# Mutating a minibinder against a bacterial MarR family regulator

Target sequence: MNQEDGQDLIDGAPLWPRGPTSVMHLVRRAAQRTATSWSAAVSSGLTQLQYAVLIVLDELGTCDQQTVGSRAGMDKATGTYVIDRMVQADLVQTHPDAANRRRKLITMTEAGRQLLAQTIVQAKVAEEKVVSRLSEAEQKTLIGLLSRLSGVKLLEGD

Starting binder sequence: MTYEELIAENQRILAELRAAARAGEGLGPEARKEHSKAVLLRAFEGYRRLRFYFRAHFSEFTEAERKRIREVIEEYEAVMAGLHAVAHQ

In silico complex, binder last:
Amino acid sequence: MNQEDGQDLIDGAPLWPRGPTSVMHLVRRAAQRTATSWSAAVSSGLTQLQYAVLIVLDELGTCDQQTVGSRAGMDKATGTYVIDRMVQADLVQTHPDAANRRRKLITMTEAGRQLLAQTIVQAKVAEEKVVSRLSEAEQKTLIGLLSRLSGVKLLEGD
Amino acid sequence: MTYEELIAENQRILAELRAAARAGEGLGPEARKEHSKAVLLRAFEGYRRLRFYFRAHFSEFTEAERKRIREVIEEYEAVMAGLHAVAHQ
């Protein structure tokens, strides 16, 4: 059976051994949908994490690796790997901190800025696909619930 | 800046961006791609400035004004999408 906007919903998700439908399982399914939507919409070659790094740098300007990792939602090992790959691709560069020569600051390059500008519209398309089964009101509710679930503060109303 | 000034300023910028995008249509294929990349970056700068201003001053706008500002943000996104299609075909 075909639907204009995609396939029908699948039969119920596997349950935890003794419980109702699992939030943890549904979050995993949602993450799979996010990855699929990104792959379909974004042609620039940026991964979701690399895009998040560029967004953080666009918003904050130059900042250290710990700050980038925290804001982009990466642990230390992942952050080191992702930043190193982005340096190799000339999307970001590091600078010694004049006030603390052992601290490295990260700055987006012109190439990184161009790639961000290229990608940001496609990322919005990916986001729209992820939530396309939900009404506008349901999307707002979901964002609030995910903010509380994750501990990530929403920007509006601050 | 007032809501009316914000809208007028950004509509002026969008008109300039649309004119710049149209100016590329008379160029050869490679020059057109390079031109579109440059205009895309200009559009992105306008887009980000409006978004940052809107977030910083969110509580100062009525709900109707917020809706209109979001529409202007969407206009930037449409311009950027068109430029991207030419620049990165």

The target is a DNA-binding transcriptional regulator of the MarR family. The site centres on its helical stretch from R113 to K124, where nonpolar L116, A117, I120 and V121 lie among polar side chains, with acidic D58 and E59 nearby. The 89-residue binder meets this surface with helices 2 and 3.

All structures and outcomes here are computed, not measured: each effect comes from comparing predicted interfaces. The starting binder is the first working design.

## Trial 1: positions 44 and 55

Helix 2 takes two mutations, F to L at position 44 and R to Y at position 55. F44 rests on target L116, A117 and I120, while R55 forms a salt bridge with target E59 and touches L155.

The pair underperforms badly in silico, and no reliable pose emerges. Lost aromatic packing, lost charge pairing or both could be responsible.

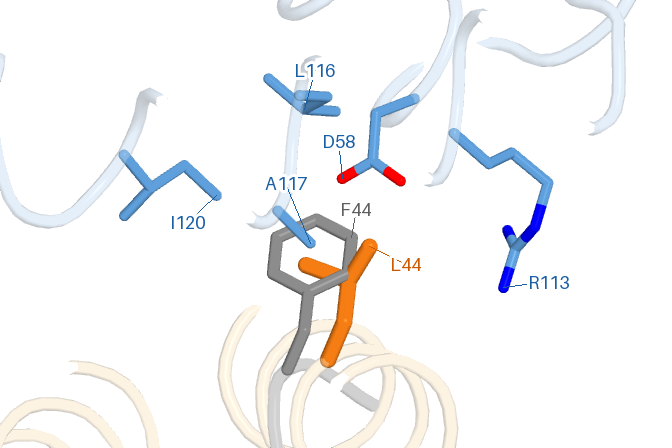
F to L at position 44, with the old side chain gray, the new one orange and target D58, R113, L116, A117 and I120 blue. Here and below, any dashes link polar atoms that lie close in one sampled model; the discussion ignores those that don't recur across predictions.

## Trial 2: position 87

The mutation is A to I at position 87, where helix 3 makes no consistent target contact.

This variant outperforms the start and becomes the working design. I87 only grazes target Q118. Elsewhere, binder K37 gains packing against target Q114, and Q118 trades packing with binder H88 for L40. The benefit may come from this resettling.

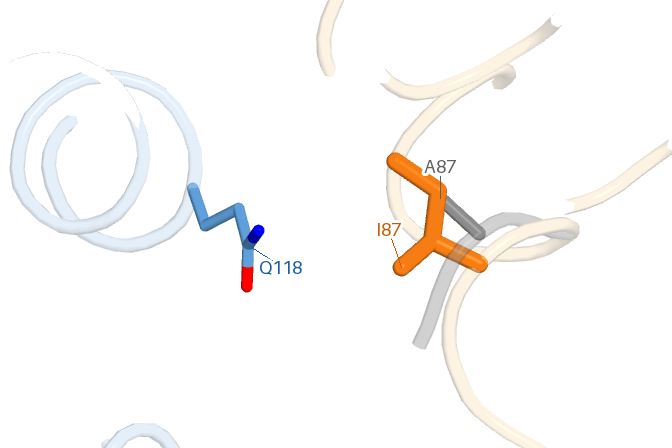
A to I at position 87, beside target Q118.

## Trial 3: position 41

L to N at position 41 replaces a helix 2 leucine lying against target R113 and Q114.

The variant underperforms by a wide margin and cannot be placed with confidence. Leucine probably covers the carbon stems of those long side chains better than polar asparagine can.

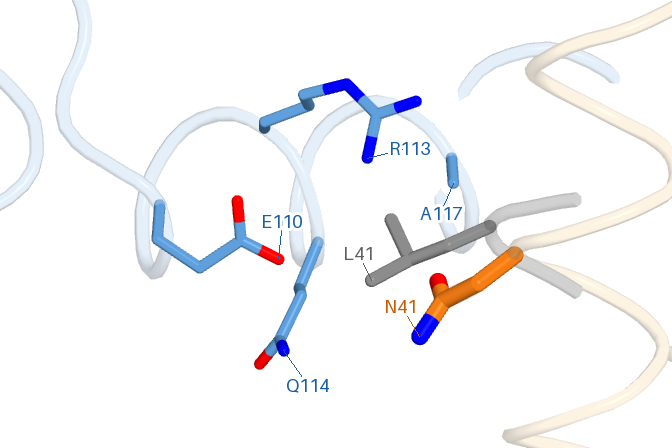
L to N at position 41, with target E110, R113, Q114 and A117.

## Trial 4: position 40

Next is L to F at position 40, where helix 2 meets target A117 and Q118.

It falls far behind the working design, leaving no dependable pose to inspect. A rigid ring may be too bulky this close to the target helix.

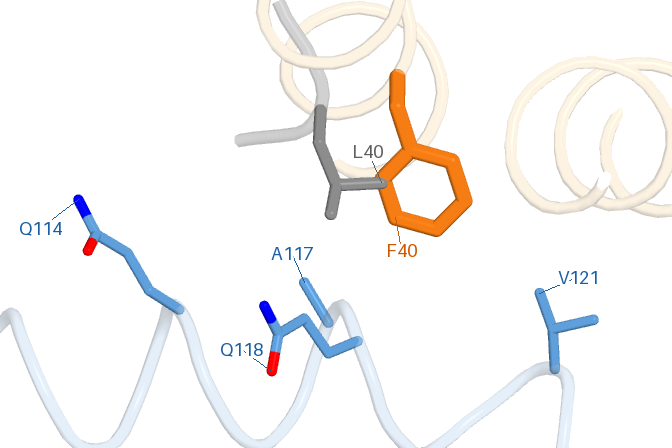
L to F at position 40, with target Q114, A117, Q118 and V121.

## Trial 5: positions 37 and 52

K to G at position 37 accompanies F to L at position 52, both in helix 2. K37 touches target Q114, and F52 touches target D58 and E59.

Together they underperform. G37 has no steady partner, and L52 keeps only E59. Binder L40 also loses target A117, and binder H88 loses a hydrogen bond to target Q118. Glycine may loosen the helix, but its effect cannot be separated from losing the ring.

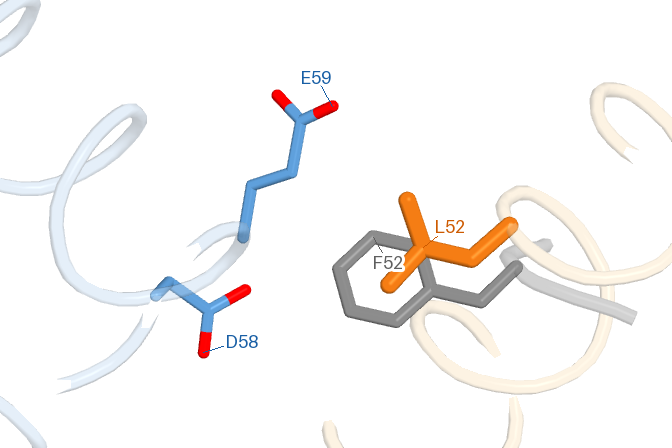
F to L at position 52, with target D58 and E59.

## Trial 6: position 44

F to I at position 44 replaces the ring that covers target L116, A117 and I120.

In silico it underperforms severely, and its placement is uncertain. Hydrophobicity alone seems insufficient, since isoleucine lacks phenylalanine's reach and broad face.

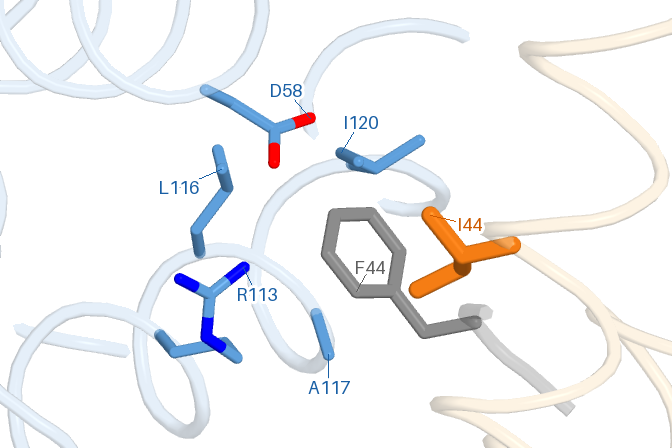
F to I at position 44, with target L116, A117 and I120.

## Trial 7: position 74

E to P at position 74 changes a helix 3 residue that just brushes target K124.

The result is level with the working design, which is retained. P74 has no lasting target contact, suggesting that the glutamate contributes little. Proline usually strains a helix, and the contacts do not explain why it is tolerated.

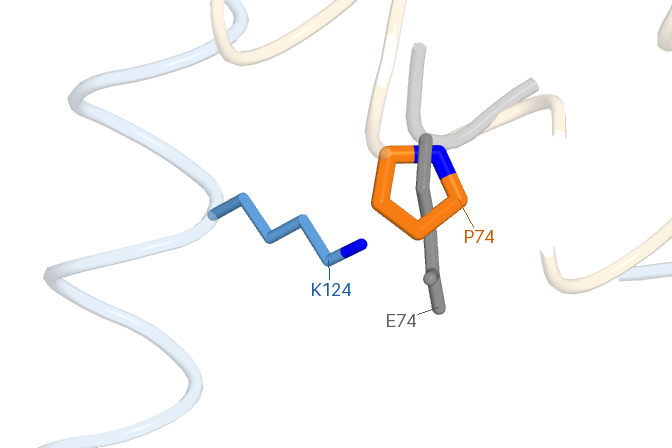
E to P at position 74, near target K124.

## Trial 8: position 84

The mutation is H to S at position 84 in helix 3. The histidine lies against target Q118 and Q122 and hydrogen bonds to the latter.

Serine outperforms it by a large margin and is carried forward. S84 hydrogen bonds to the backbone of Q118, while binder F44, I87 and H88 gain packing with target R113, Q118 and S43, respectively. A smaller side chain plausibly lets the helices sit closer to the target.

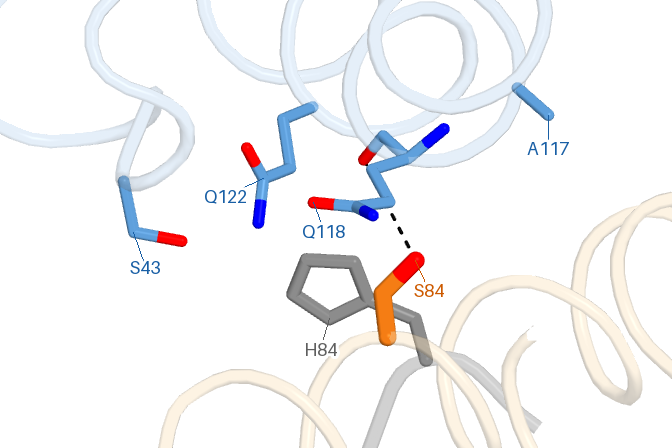
H to S at position 84, with target S43, A117, Q118 and Q122.

## Trial 9: positions 41 and 77

This trial combines L to Y at position 41 with E to K at position 77. L41 contacts target R113 and Q114. E77, in helix 3, touches target V121 and forms a salt bridge with K124.

The combination underperforms heavily. Y41 keeps leucine's partners and adds a hydrogen bond to target E110, but K77 hardly meets K124, and binder K37 loses target Q114. Repulsion between the lysines is a likely cost, though tyrosine's bulk may also contribute.

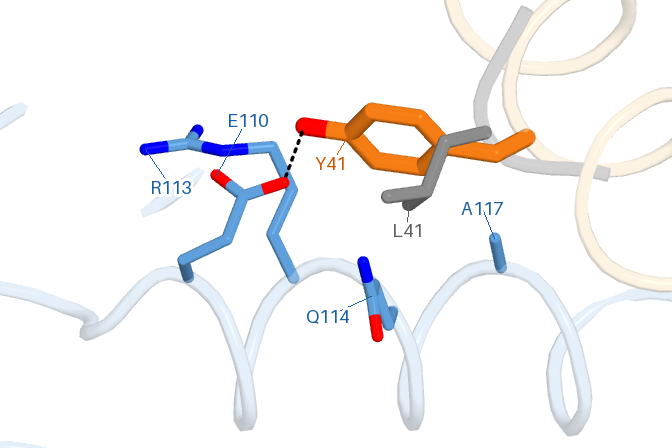
L to Y at position 41, with target E110, R113 and Q114.

## Trial 10: position 77

E to D at position 77 shortens the acid that lies along target V121 and K124.

The shorter version underperforms in silico. D77 retains the salt bridge but loses the packing, while binder M80 parts from V121 and binder F44 from target I120. Length apparently matters here even when charge is preserved.

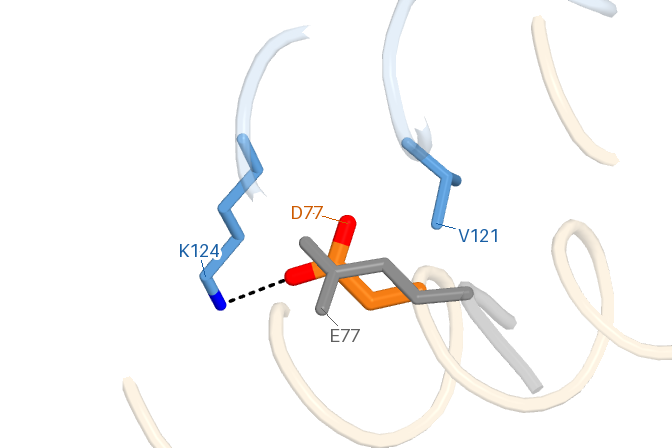
E to D at position 77, with target V121 and K124.

## Trial 11: positions 81 and 84

Helix 3 receives A to L at position 81 and S to V at position 84. A81 skims target V121, and S84 hydrogen bonds to the backbone of target Q118.

The pair outperforms the working design, and both mutations are kept. L81 settles on target V121 and V125, V84 exchanges the hydrogen bond for packing against target Q118 and Q122, and binder H88 gains a hydrogen bond to target S43. Broader nonpolar coverage probably helps, although neither mutation can be credited alone.

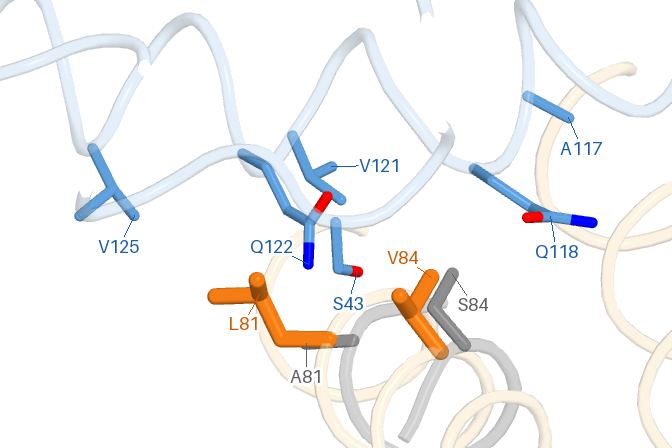
A to L at position 81 and S to V at position 84, with target Q118, V121, Q122 and V125.

## Trial 12: positions 40 and 81

L to F at position 40 is paired with L to Y at position 81. L40 sits against target A117 and Q118, and L81 against target V121 and V125.

This variant greatly underperforms, with no trustworthy pose. F40 alone has a similar effect in trial 4, so the tolerance for Y81 remains unknown.

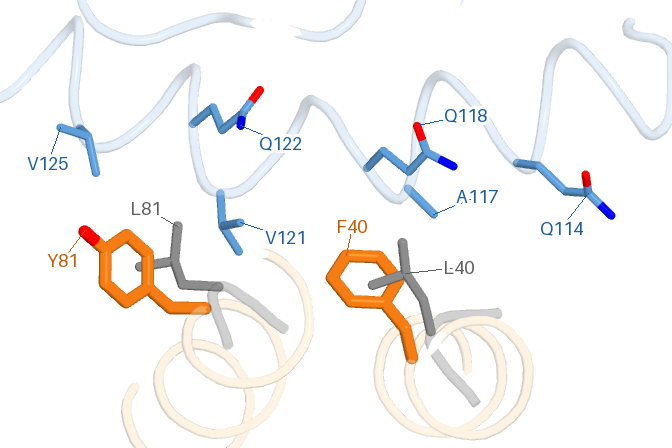
L to F at position 40 and L to Y at position 81, with target A117, Q118, V121 and V125.

## Trial 13: position 87

I to T at position 87 alters a side chain now packed against target Q118.

Threonine underperforms isoleucine. It makes only glancing contact with Q118, suggesting that the larger, nonpolar residue covers the glutamine better.

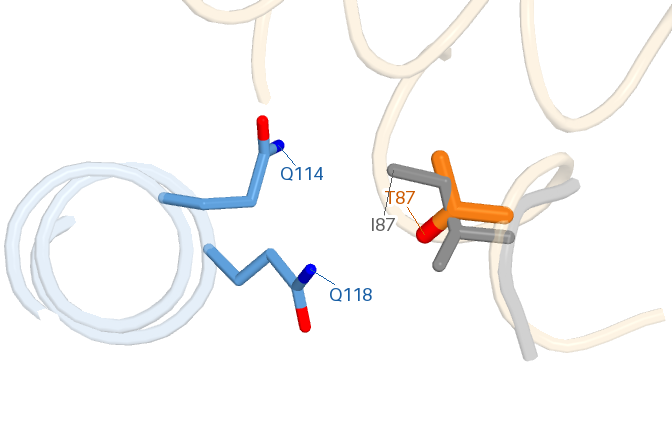
I to T at position 87, with target Q114 and Q118.

## Trial 14: positions 37 and 81

The mutations are K to R at position 37 and L to E at position 81. K37 meets target Q114 through packing and a backbone hydrogen bond, while L81 covers target V121 and V125.

In silico, the pair underperforms. R37 preserves the Q114 interactions, whereas E81 keeps V121 but loses V125. A carboxylate is probably a poor match for these valines.

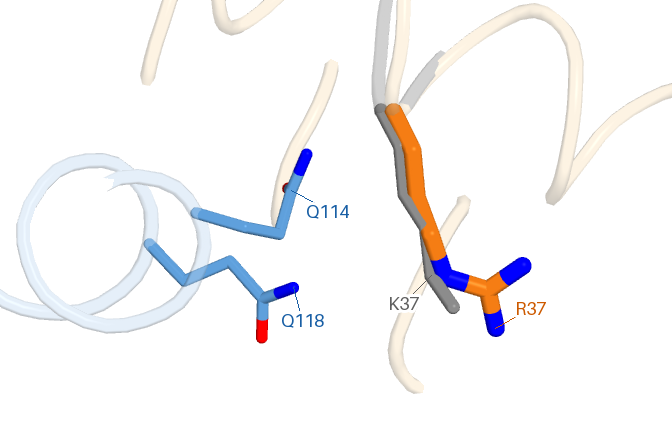
K to R at position 37, with target Q114 and Q118.

## Trial 15: position 37

K to R at position 37 is now made alone, at the contact with target Q114.

Performance is essentially unchanged, and lysine stays. R37 makes the same contacts, though binder R48 loses its hydrogen bond to the backbone of target D58. This points to E81 as the likely liability in trial 14.

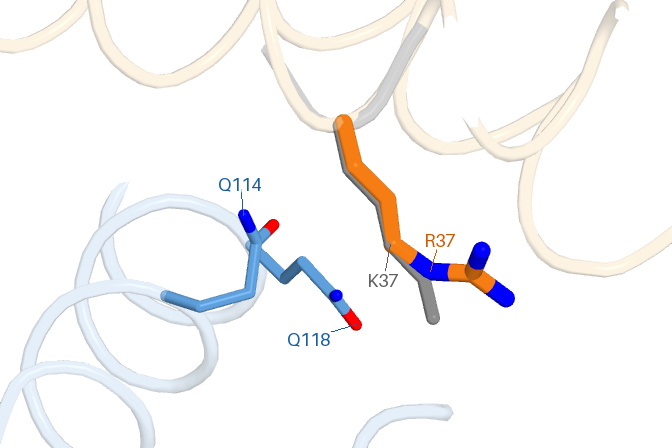
K to R at position 37, beside target Q114 and Q118.

## Trial 16: position 41

L to N at position 41 returns, now alongside L81 and V84. The leucine still lies against target R113 and Q114.

It underperforms, though less sharply than in trial 3. N41 only brushes target E110, Q114 and A117, and the backbone hydrogen bond between binder K37 and Q114 disappears. The revised helix 3 may cushion the loss.

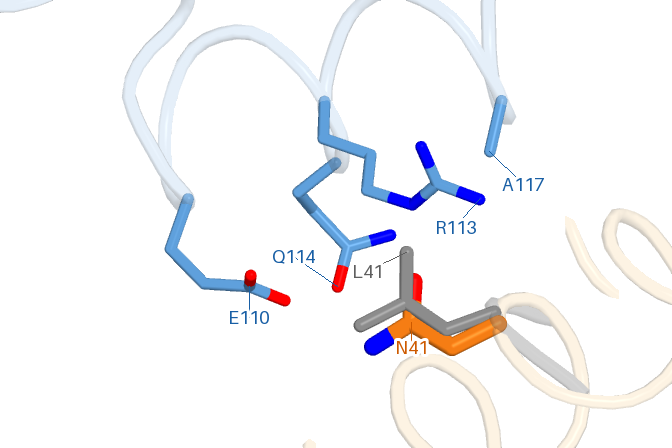
L to N at position 41, near target E110, R113, Q114 and A117.

## Trial 17: position 44

F to I at position 44 is repeated on the current working design, where the ring spans target R113, L116, A117 and I120.

Again it underperforms by a wide margin. I44 reaches only A117 and I120. Binder R48 loses its hydrogen bond to target D58, binder R55 its salt bridge with target E59, and binder L81 its contact with target V125. These scattered losses suggest that the ring helps seat the whole binder.

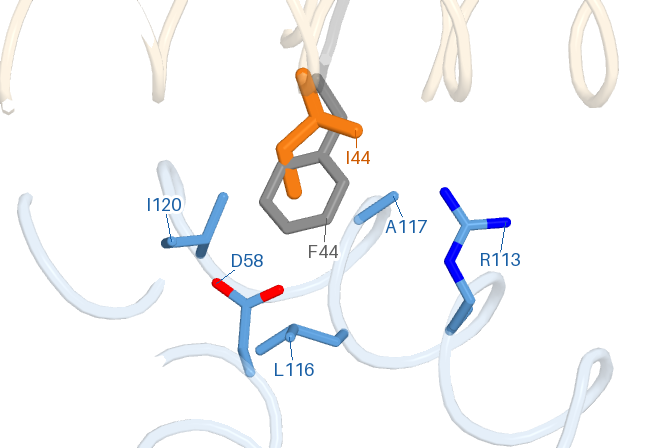
F to I at position 44, with target D58, R113, L116, A117 and I120.

## The final design

The best design comes from trial 11 and far outperforms the start in silico, with a confidently predicted interface. Its net changes all lie in helix 3: A to L at position 81, H to V at position 84 (by way of serine) and A to I at position 87.

Final sequence: MTYEELIAENQRILAELRAAARAGEGLGPEARKEHSKAVLLRAFEGYRRLRFYFRAHFSEFTEAERKRIREVIEEYEAVMLGLVAVIHQ

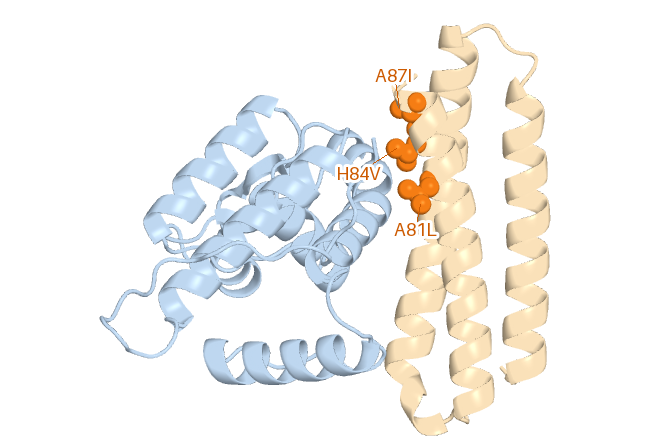
The final complex, with the target pale blue, the binder pale orange and side chains that differ from the start as orange spheres.

## What this target wants from a binder

On helix 2, the predictions favor phenylalanine at position 44, over target L116, A117 and I120, supported by leucines at positions 40 and 41. Binder R48 and R55 pair with target D58 and E59, although no trial isolates their value. Position 37 accepts lysine or arginine against target Q114.

On helix 3, they favor glutamate at position 77, long enough to both pack and pair with target K124. Position 84 does better with a compact residue than with histidine, and the best combination puts valine there with leucine at position 81, over target V121 and V125. Isoleucine at position 87 covers target Q118.

The predictions argue against a smaller aliphatic residue at position 44, phenylalanine at 40, small polar replacements at 41 or 87, and a shorter acid at 77. Positive charge at 77 and negative charge at 81 also look unfavorable, though that evidence comes from paired mutations.